Q: The target is the head-to-tail stopper, with this sequence: MTFPAPHVVGHHVFTGVGEDELGNDVETWAEPVDVNVIAWYASMLESLAGHTSRVESDIDLLIPPDSAISIHDKIILPGFEKPFRVMAIEDCCHGFHQWQPGNVAKLKQVTG

The starting minibinder is: SNEEIEALLAEIERLLEILKGFGEEAREEREKFQKILDEVKKMSPEEKEEVKKSIIKLLLWMIAYVEYLESQQ

The two are predicted to dock like this:
């Protein structure tokens, strides 16, 4: 049985580096599409364990194991005006157990 | 530390008790979580420390599952 993914968020796929009219490198993203995700929480893994995070992030987004969400993508979460950038994908499917619940996308809000 | 890990395991046990309250609906996942907990309990303190991040992830996923089931009531 796969973990239920009842929540819908916006997903901008990172499409690479292009150039502006002056020849400067600029990052580009596709138009957002709706994708289903499992849940999201303030990044509290370290507070539950009593130690500091090694990855600077605001939100832990729990995604299915087959999700296309990848590093550098942007995510639009309900209730937030600004998008988040995927800073890392933590693999939760290859631990000591034989259980494959999904992965954690570490999100940081875009500030500029 | 061993104290932090034991606290994580206690929280996992608490969530397992909650899952028993959902009966057959949660049985397959509850059994998976219980099996993982039993494997961790057999580990030495050194082995537990090596898998601490995995224990934290297990707890995170169990919280998400319990919250989902509670939202269906």

A: All structures and binding effects here are computed rather than measured.

Q: What does Lys52Thr do to the binder?

A: Lys52, in the binder's third helix, has no lasting contact with the target. The mutation is predicted to be tolerated, with no gain. Threonine makes no stable contact either, which probably explains the indifference. The starting design stays.

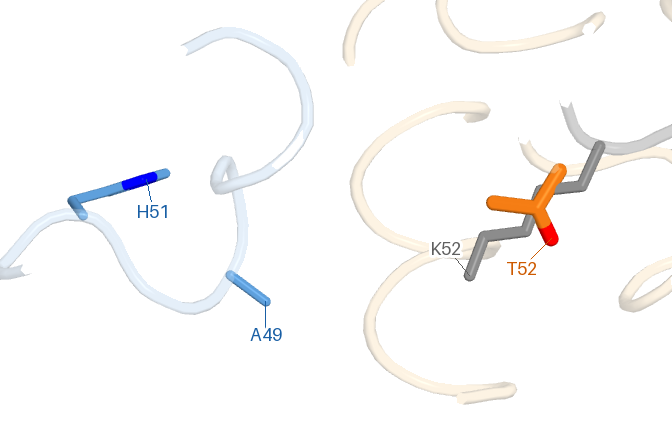
Lys52Thr near target Ala49 and His51, with the old side chain gray, the new one orange and target residues blue. Here and below, any dashes link polar atoms that lie close in one sampled model; the description keeps to bonds found in a majority of the models.

Q: What about Ile36Thr, in the second helix?

A: Ile36 lies against target Phe96, His97 and Trp99. Computed binding holds level. The smaller, more polar threonine reaches only Phe96, suggesting that this position need not cover all three rings. Isoleucine is retained.

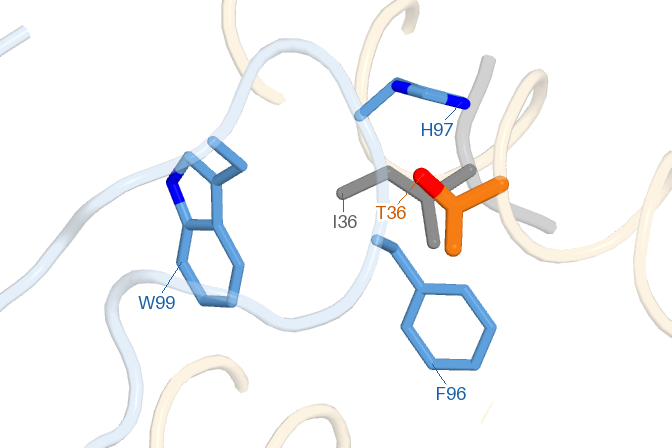
Ile36Thr beside target Phe96, His97 and Trp99.

Q: And Lys52Met?

A: This replaces the same unengaged lysine, and the modelled interaction is about as strong as before. Methionine does reach target Ala49 and His51, while binder Lys57 gains a salt bridge to target Glu46. Extra contacts apparently need not add strength, and the mutation is left behind.

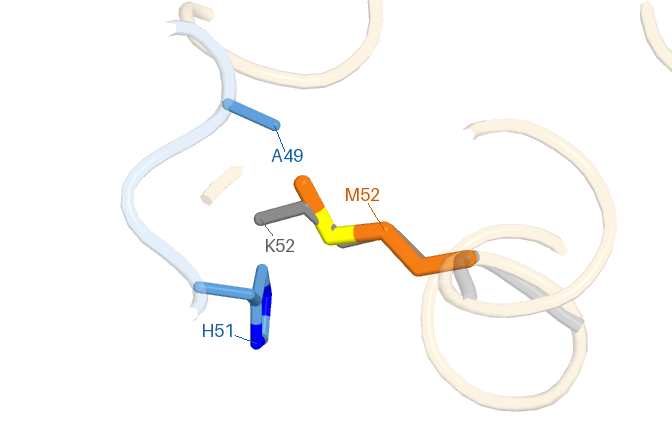
Lys52Met with target Ala49 and His51.

Q: How does Ile56Ala + Leu58Asn fare?

A: Both sit in the third helix, where Ile56 touches target Leu45 and Ala49, and Leu58 touches target Trp99. The pair outperforms the start in silico and becomes the best design so far. Ala56 rests against target Leu48 and Ala49. Asn58 keeps the Trp99 contact and hydrogen-bonds to target His97, which a leucine side chain cannot do. Binder Lys53 also gains a salt bridge to target Glu90. Less bulk and a new polar partner may both help, but this step cannot separate them.

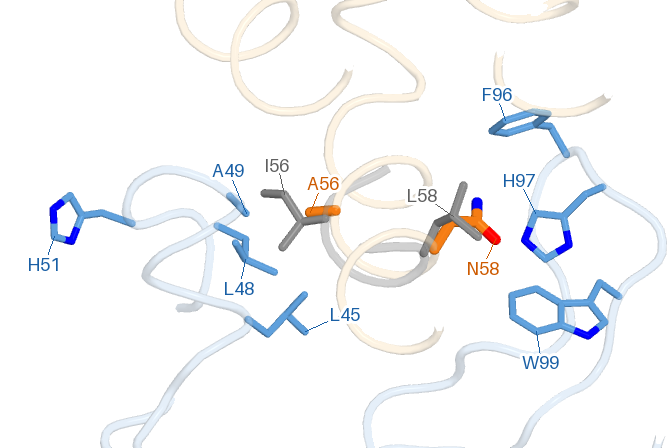
Ile56Ala + Leu58Asn among target Leu45, Leu48, Ala49, His97 and Trp99.

Q: Building on that pair, what comes of Lys52Leu + Leu60Met?

A: Lys52 now grazes target Ala49, while Leu60, also in the third helix, sits against target Tyr41, Met44 and Leu62. The modelled interface deteriorates sharply, and the pair is dropped. No reliable bound arrangement emerges, so new contacts cannot be described. Flexible methionine may fit that hydrophobic patch less well than branched leucine, but either mutation could be responsible.

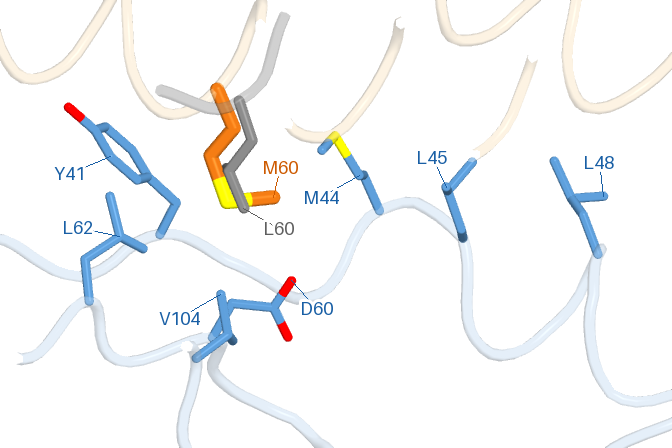
Leu60Met with target residues including Tyr41, Met44 and Leu62.

Q: What happens with Tyr65Phe?

A: Tyr65, further along the third helix, touches target Met1 and Phe3. Removing its hydroxyl leaves computed binding essentially unchanged. Phenylalanine keeps only the Phe3 contact, so the ring seems sufficient. Tyrosine stays.

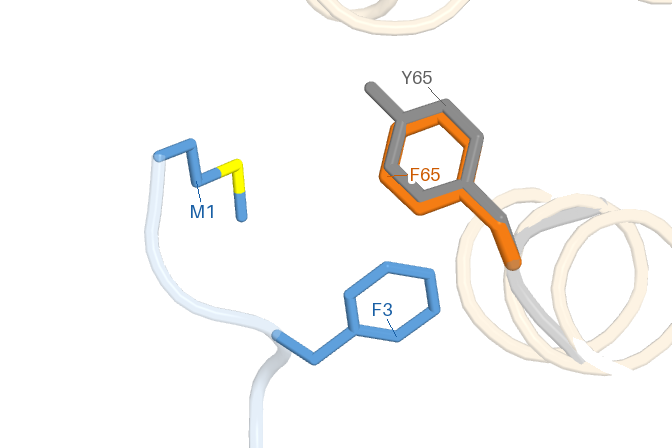
Tyr65Phe next to target Met1 and Phe3.

Q: And Lys52Tyr + Trp61Asp?

A: Lys52 only brushes target Ala49, but Trp61, midway along the third helix, occupies a pocket formed by target Phe3, Ile38, Leu62, Cys92, Trp99, Pro101, Gly102 and Asn103. The pair is predicted to be severely damaging and is discarded. The binder can no longer be placed with confidence. Putting a short, charged side chain into a largely hydrophobic pocket is the likely cause, although a share for Tyr52 cannot be excluded.

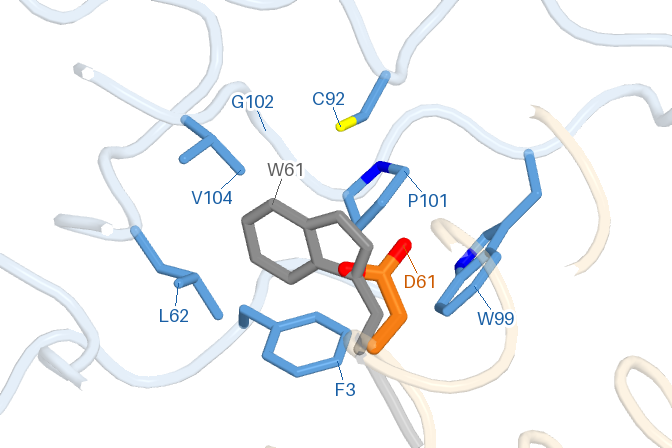
Trp61Asp, laid onto the earlier design's pose, amid target Phe3, Leu62, Cys92 and Trp99.

Q: What does Ala56Leu do?

A: Ala56 contacts target Leu48 and Ala49. With leucine the modelled interaction gets weaker, so alanine remains. Leucine keeps both contacts and adds target Leu45, but the salt bridge from binder Lys53 to target Glu90 disappears. Together with the earlier replacement of isoleucine, this suggests that a small residue here lets the helix settle better.

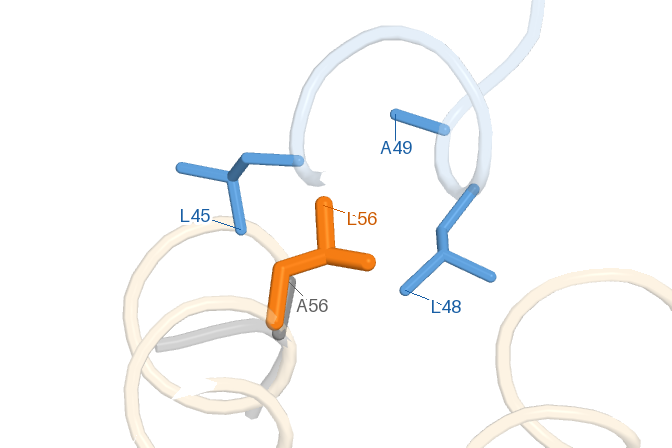
Ala56Leu against target Leu45, Leu48 and Ala49.

Q: How about Leu60His + Glu67Asp?

A: Leu60 meets target Tyr41, Met44 and Leu62, and Glu67, late in the third helix, hydrogen-bonds to that same tyrosine. This variant underperforms the best design so far in silico and is set aside. His60 touches only Tyr41, Asp67 has no stable partner, and the binder's salt bridge to target Glu90 is lost. Histidine may be too polar for the patch and aspartate too short for the hydrogen bond, but their effects are entangled.

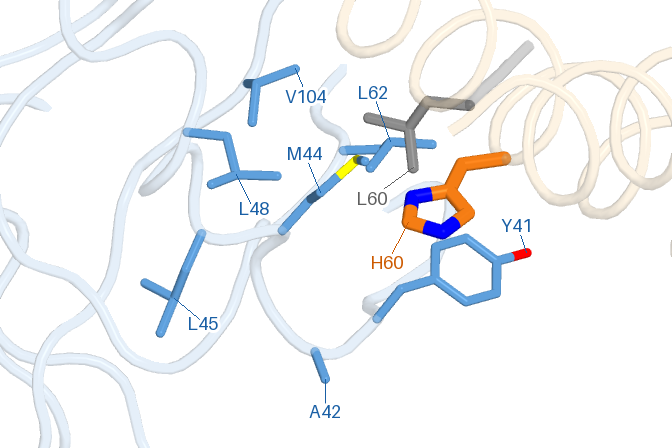
Leu60His with target residues including Tyr41, Met44 and Leu62.

Q: What is the effect of Ala64Gln?

A: Ala64, in the third helix, lies against target Tyr41. Computed binding hardly moves. Glutamine hydrogen-bonds to Tyr41 and extends to target Phe3, Ile38 and Leu62, but binder Lys57, Asn58 and Leu60 each lose a contact. Gains and losses may cancel, and alanine is kept.

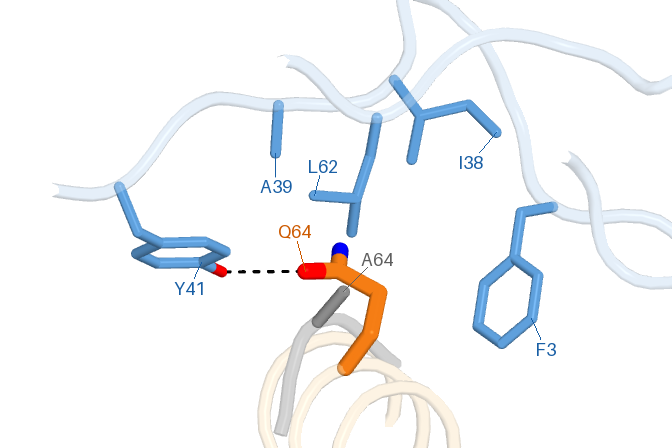
Ala64Gln among target Phe3, Ile38, Tyr41 and Leu62.

Q: And Trp61Phe?

A: Trp61 sits in the pocket that includes target Phe3, Leu62, Cys92 and Trp99. The modelled interaction gets much stronger, making this the best design so far. Phenylalanine keeps all of tryptophan's partners and adds target Val104. Target Trp99 also gains a hydrogen bond from binder Glu29 and a contact with binder Met62. The smaller ring plausibly fits with less crowding and lets its neighbours close in.

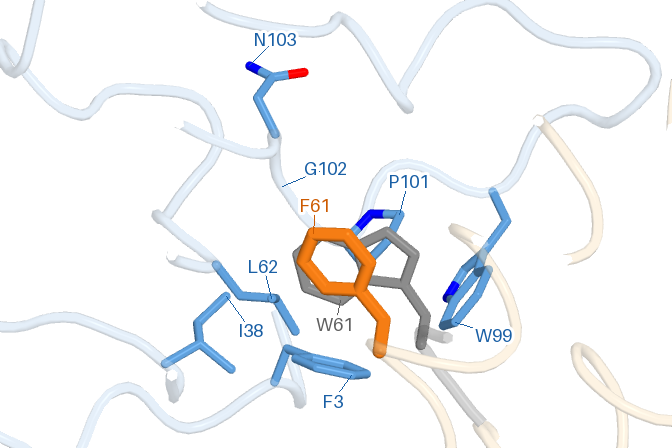
Trp61Phe surrounded by target Phe3, Ile38, Leu62, Trp99 and Pro101.

Q: From there, what does Phe61His do?

A: Phe61 touches the whole pocket, Val104 included. Histidine is predicted to be tolerated, without displacing phenylalanine from the design. It contacts only target Leu62, Cys92, Trp99 and Pro101, yet fares similarly. A flat ring smaller than tryptophan's may therefore matter more than touching every wall of the pocket.

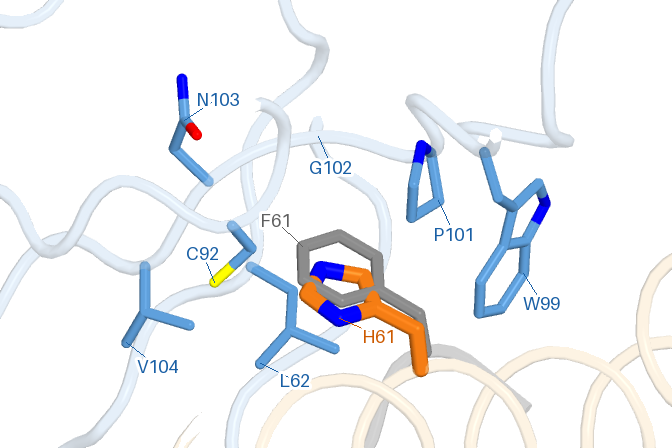
Phe61His with target Leu62, Cys92, Trp99 and Pro101.

Q: What about Glu4Lys, in the first helix?

A: Glu4 has no persistent partner on the target. Reversing its charge makes no real difference to the modelled interface. Lysine reaches Gly50 in a target loop, probably too peripheral a contact to matter, and is not carried forward.

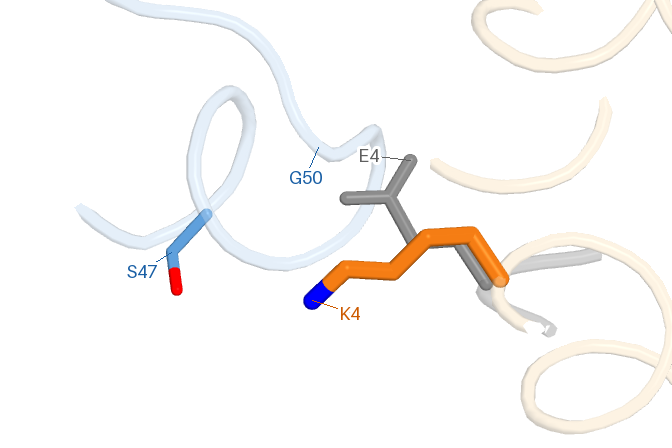
Glu4Lys near target Ser47 and Gly50.

Q: How does Lys53Tyr turn out?

A: Lys53, in the third helix, no longer holds its earlier salt bridge or any other stable target contact. The mutation is predicted to be advantageous and joins the best design so far. Tyrosine lies against target Leu45, Ala49, His51 and Glu90 and hydrogen-bonds to Glu90, though binder Asn58 loses some packing against target His97. A ring with a polar tip seems suited to this mixed surface, covering the hydrophobic part while pairing with the acid.

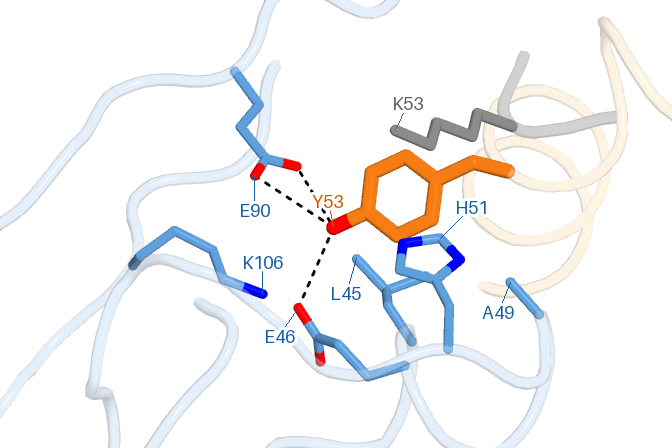
Lys53Tyr beside target Leu45, Ala49, His51 and Glu90.

Q: And Glu67Tyr?

A: Glu67 leans on target Tyr41 and hydrogen-bonds to it. Computed binding goes down steeply, so glutamate stays. The new tyrosine finds no lasting contact, and binder Ala64 loses its packing against Tyr41. A new backbone hydrogen bond between binder Leu60 and Tyr41 evidently does not compensate. As aspartate also loses contact here, glutamate's reach and hydrogen-bond acceptor both appear useful.

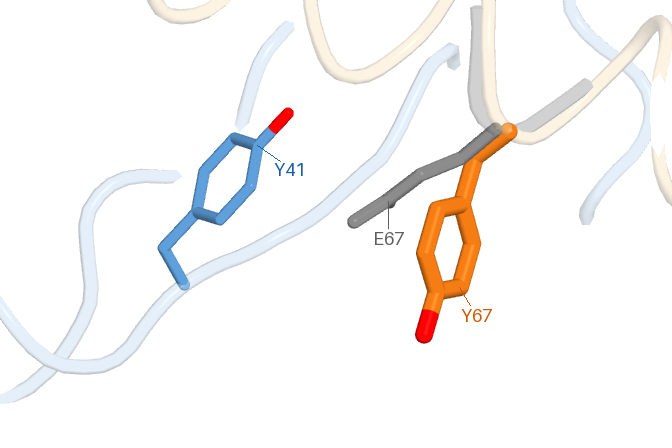
Glu67Tyr next to target Tyr41.

Q: What happens with Ala64Met?

A: Ala64 now has a backbone hydrogen bond to target Tyr41 as well as resting against it. The variant underperforms badly in silico and is dropped. Methionine touches target Phe3, Ile38, Tyr41 and Leu62, but binder Phe61 loses target Ile38, and binder Lys52 and Leu60 also lose contacts. It may compete with Phe61 for the pocket. Size alone is a doubtful explanation, since glutamine is tolerated here, although in the earlier design with Trp61.

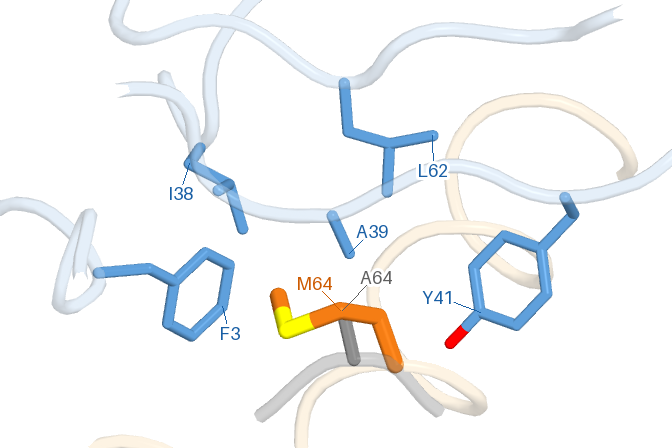
Ala64Met among target Phe3, Ile38, Tyr41 and Leu62.

Q: What does Lys32Glu change?

A: Lys32, in the second helix, lies along target Trp99. The modelled interaction is neither clearly stronger nor weaker. Glutamate touches the same ring, and binder Asn58 regains its packing against target His97. The Trp99 contact probably depends on the side chain's carbon stem more than its charge. Lysine is retained.

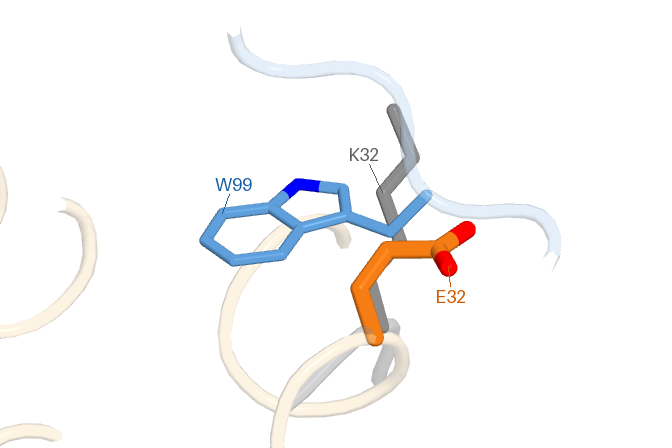
Lys32Glu alongside target Trp99.

Q: And Glu4Lys, now with Tyr53 in place?

A: Here Glu4 just skims target Ala49 and Gly50. Computed binding again stays level, and the mutation is not adopted. Lysine hydrogen-bonds to the backbone of target Ser47, while binder Ala64 loses its hold on target Tyr41. These changes may offset each other, or a bond at the rim may simply be worth little.

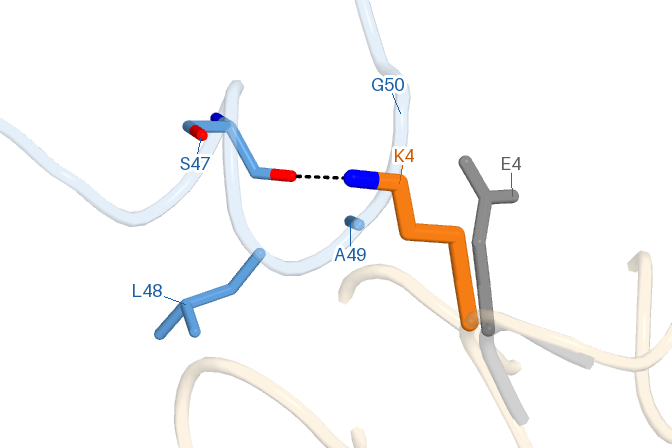
Glu4Lys near target Ser47, Leu48, Ala49 and Gly50.

Q: Which design comes out best overall?

A: The one carrying Lys53Tyr + Ile56Ala + Leu58Asn + Trp61Phe. It far outperforms the start in silico, and its interface is predicted with confidence. Its sequence is: SNEEIEALLAEIERLLEILKGFGEEAREEREKFQKILDEVKKMSPEEKEEVKYSIAKNLLFMIAYVEYLESQQ

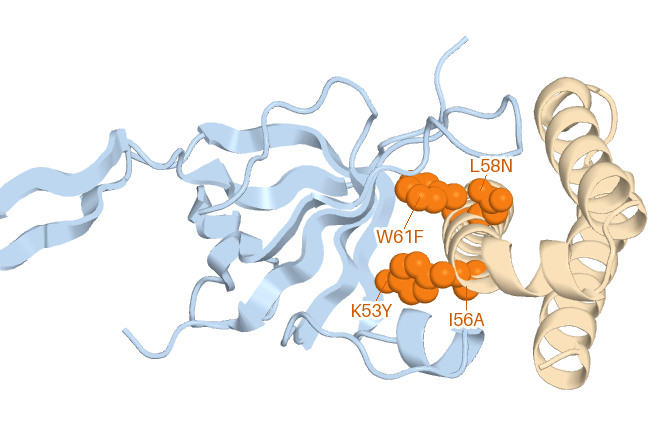
The whole final complex, with the target pale blue, the binder pale orange and the side chains that differ from the start as orange spheres.

Q: So what does this target want from a binder?

A: The predictions favor an interface carried by the binder's third helix, supported by second-helix residues against target Phe96 and Trp99. At binder position 61 they favor a single aromatic ring in the pocket around target Leu62, Cys92 and Trp99: phenylalanine does far better than tryptophan, and histidine about matches phenylalanine. At 53 they favor tyrosine, spanning target Leu45 and Glu90. Small alanine suits 56, together with asparagine at 58 for target His97, though asparagine's own contribution is not isolated. Around target Tyr41 and Leu62, they favor keeping the binder's hydrophobic Leu60, compact Ala64 and hydrogen-bonding Glu67.

The predictions argue against leucine at 56, methionine at 64 and tyrosine at 67. Aspartate at 61 or 67, methionine or histidine at 60, and leucine or tyrosine at 52 are suspect, but only from paired mutations. Charge reversals at 4 and 32 offer no computed gain, and added contacts seem to help only when the side chain fits without unsettling the key contacts around it.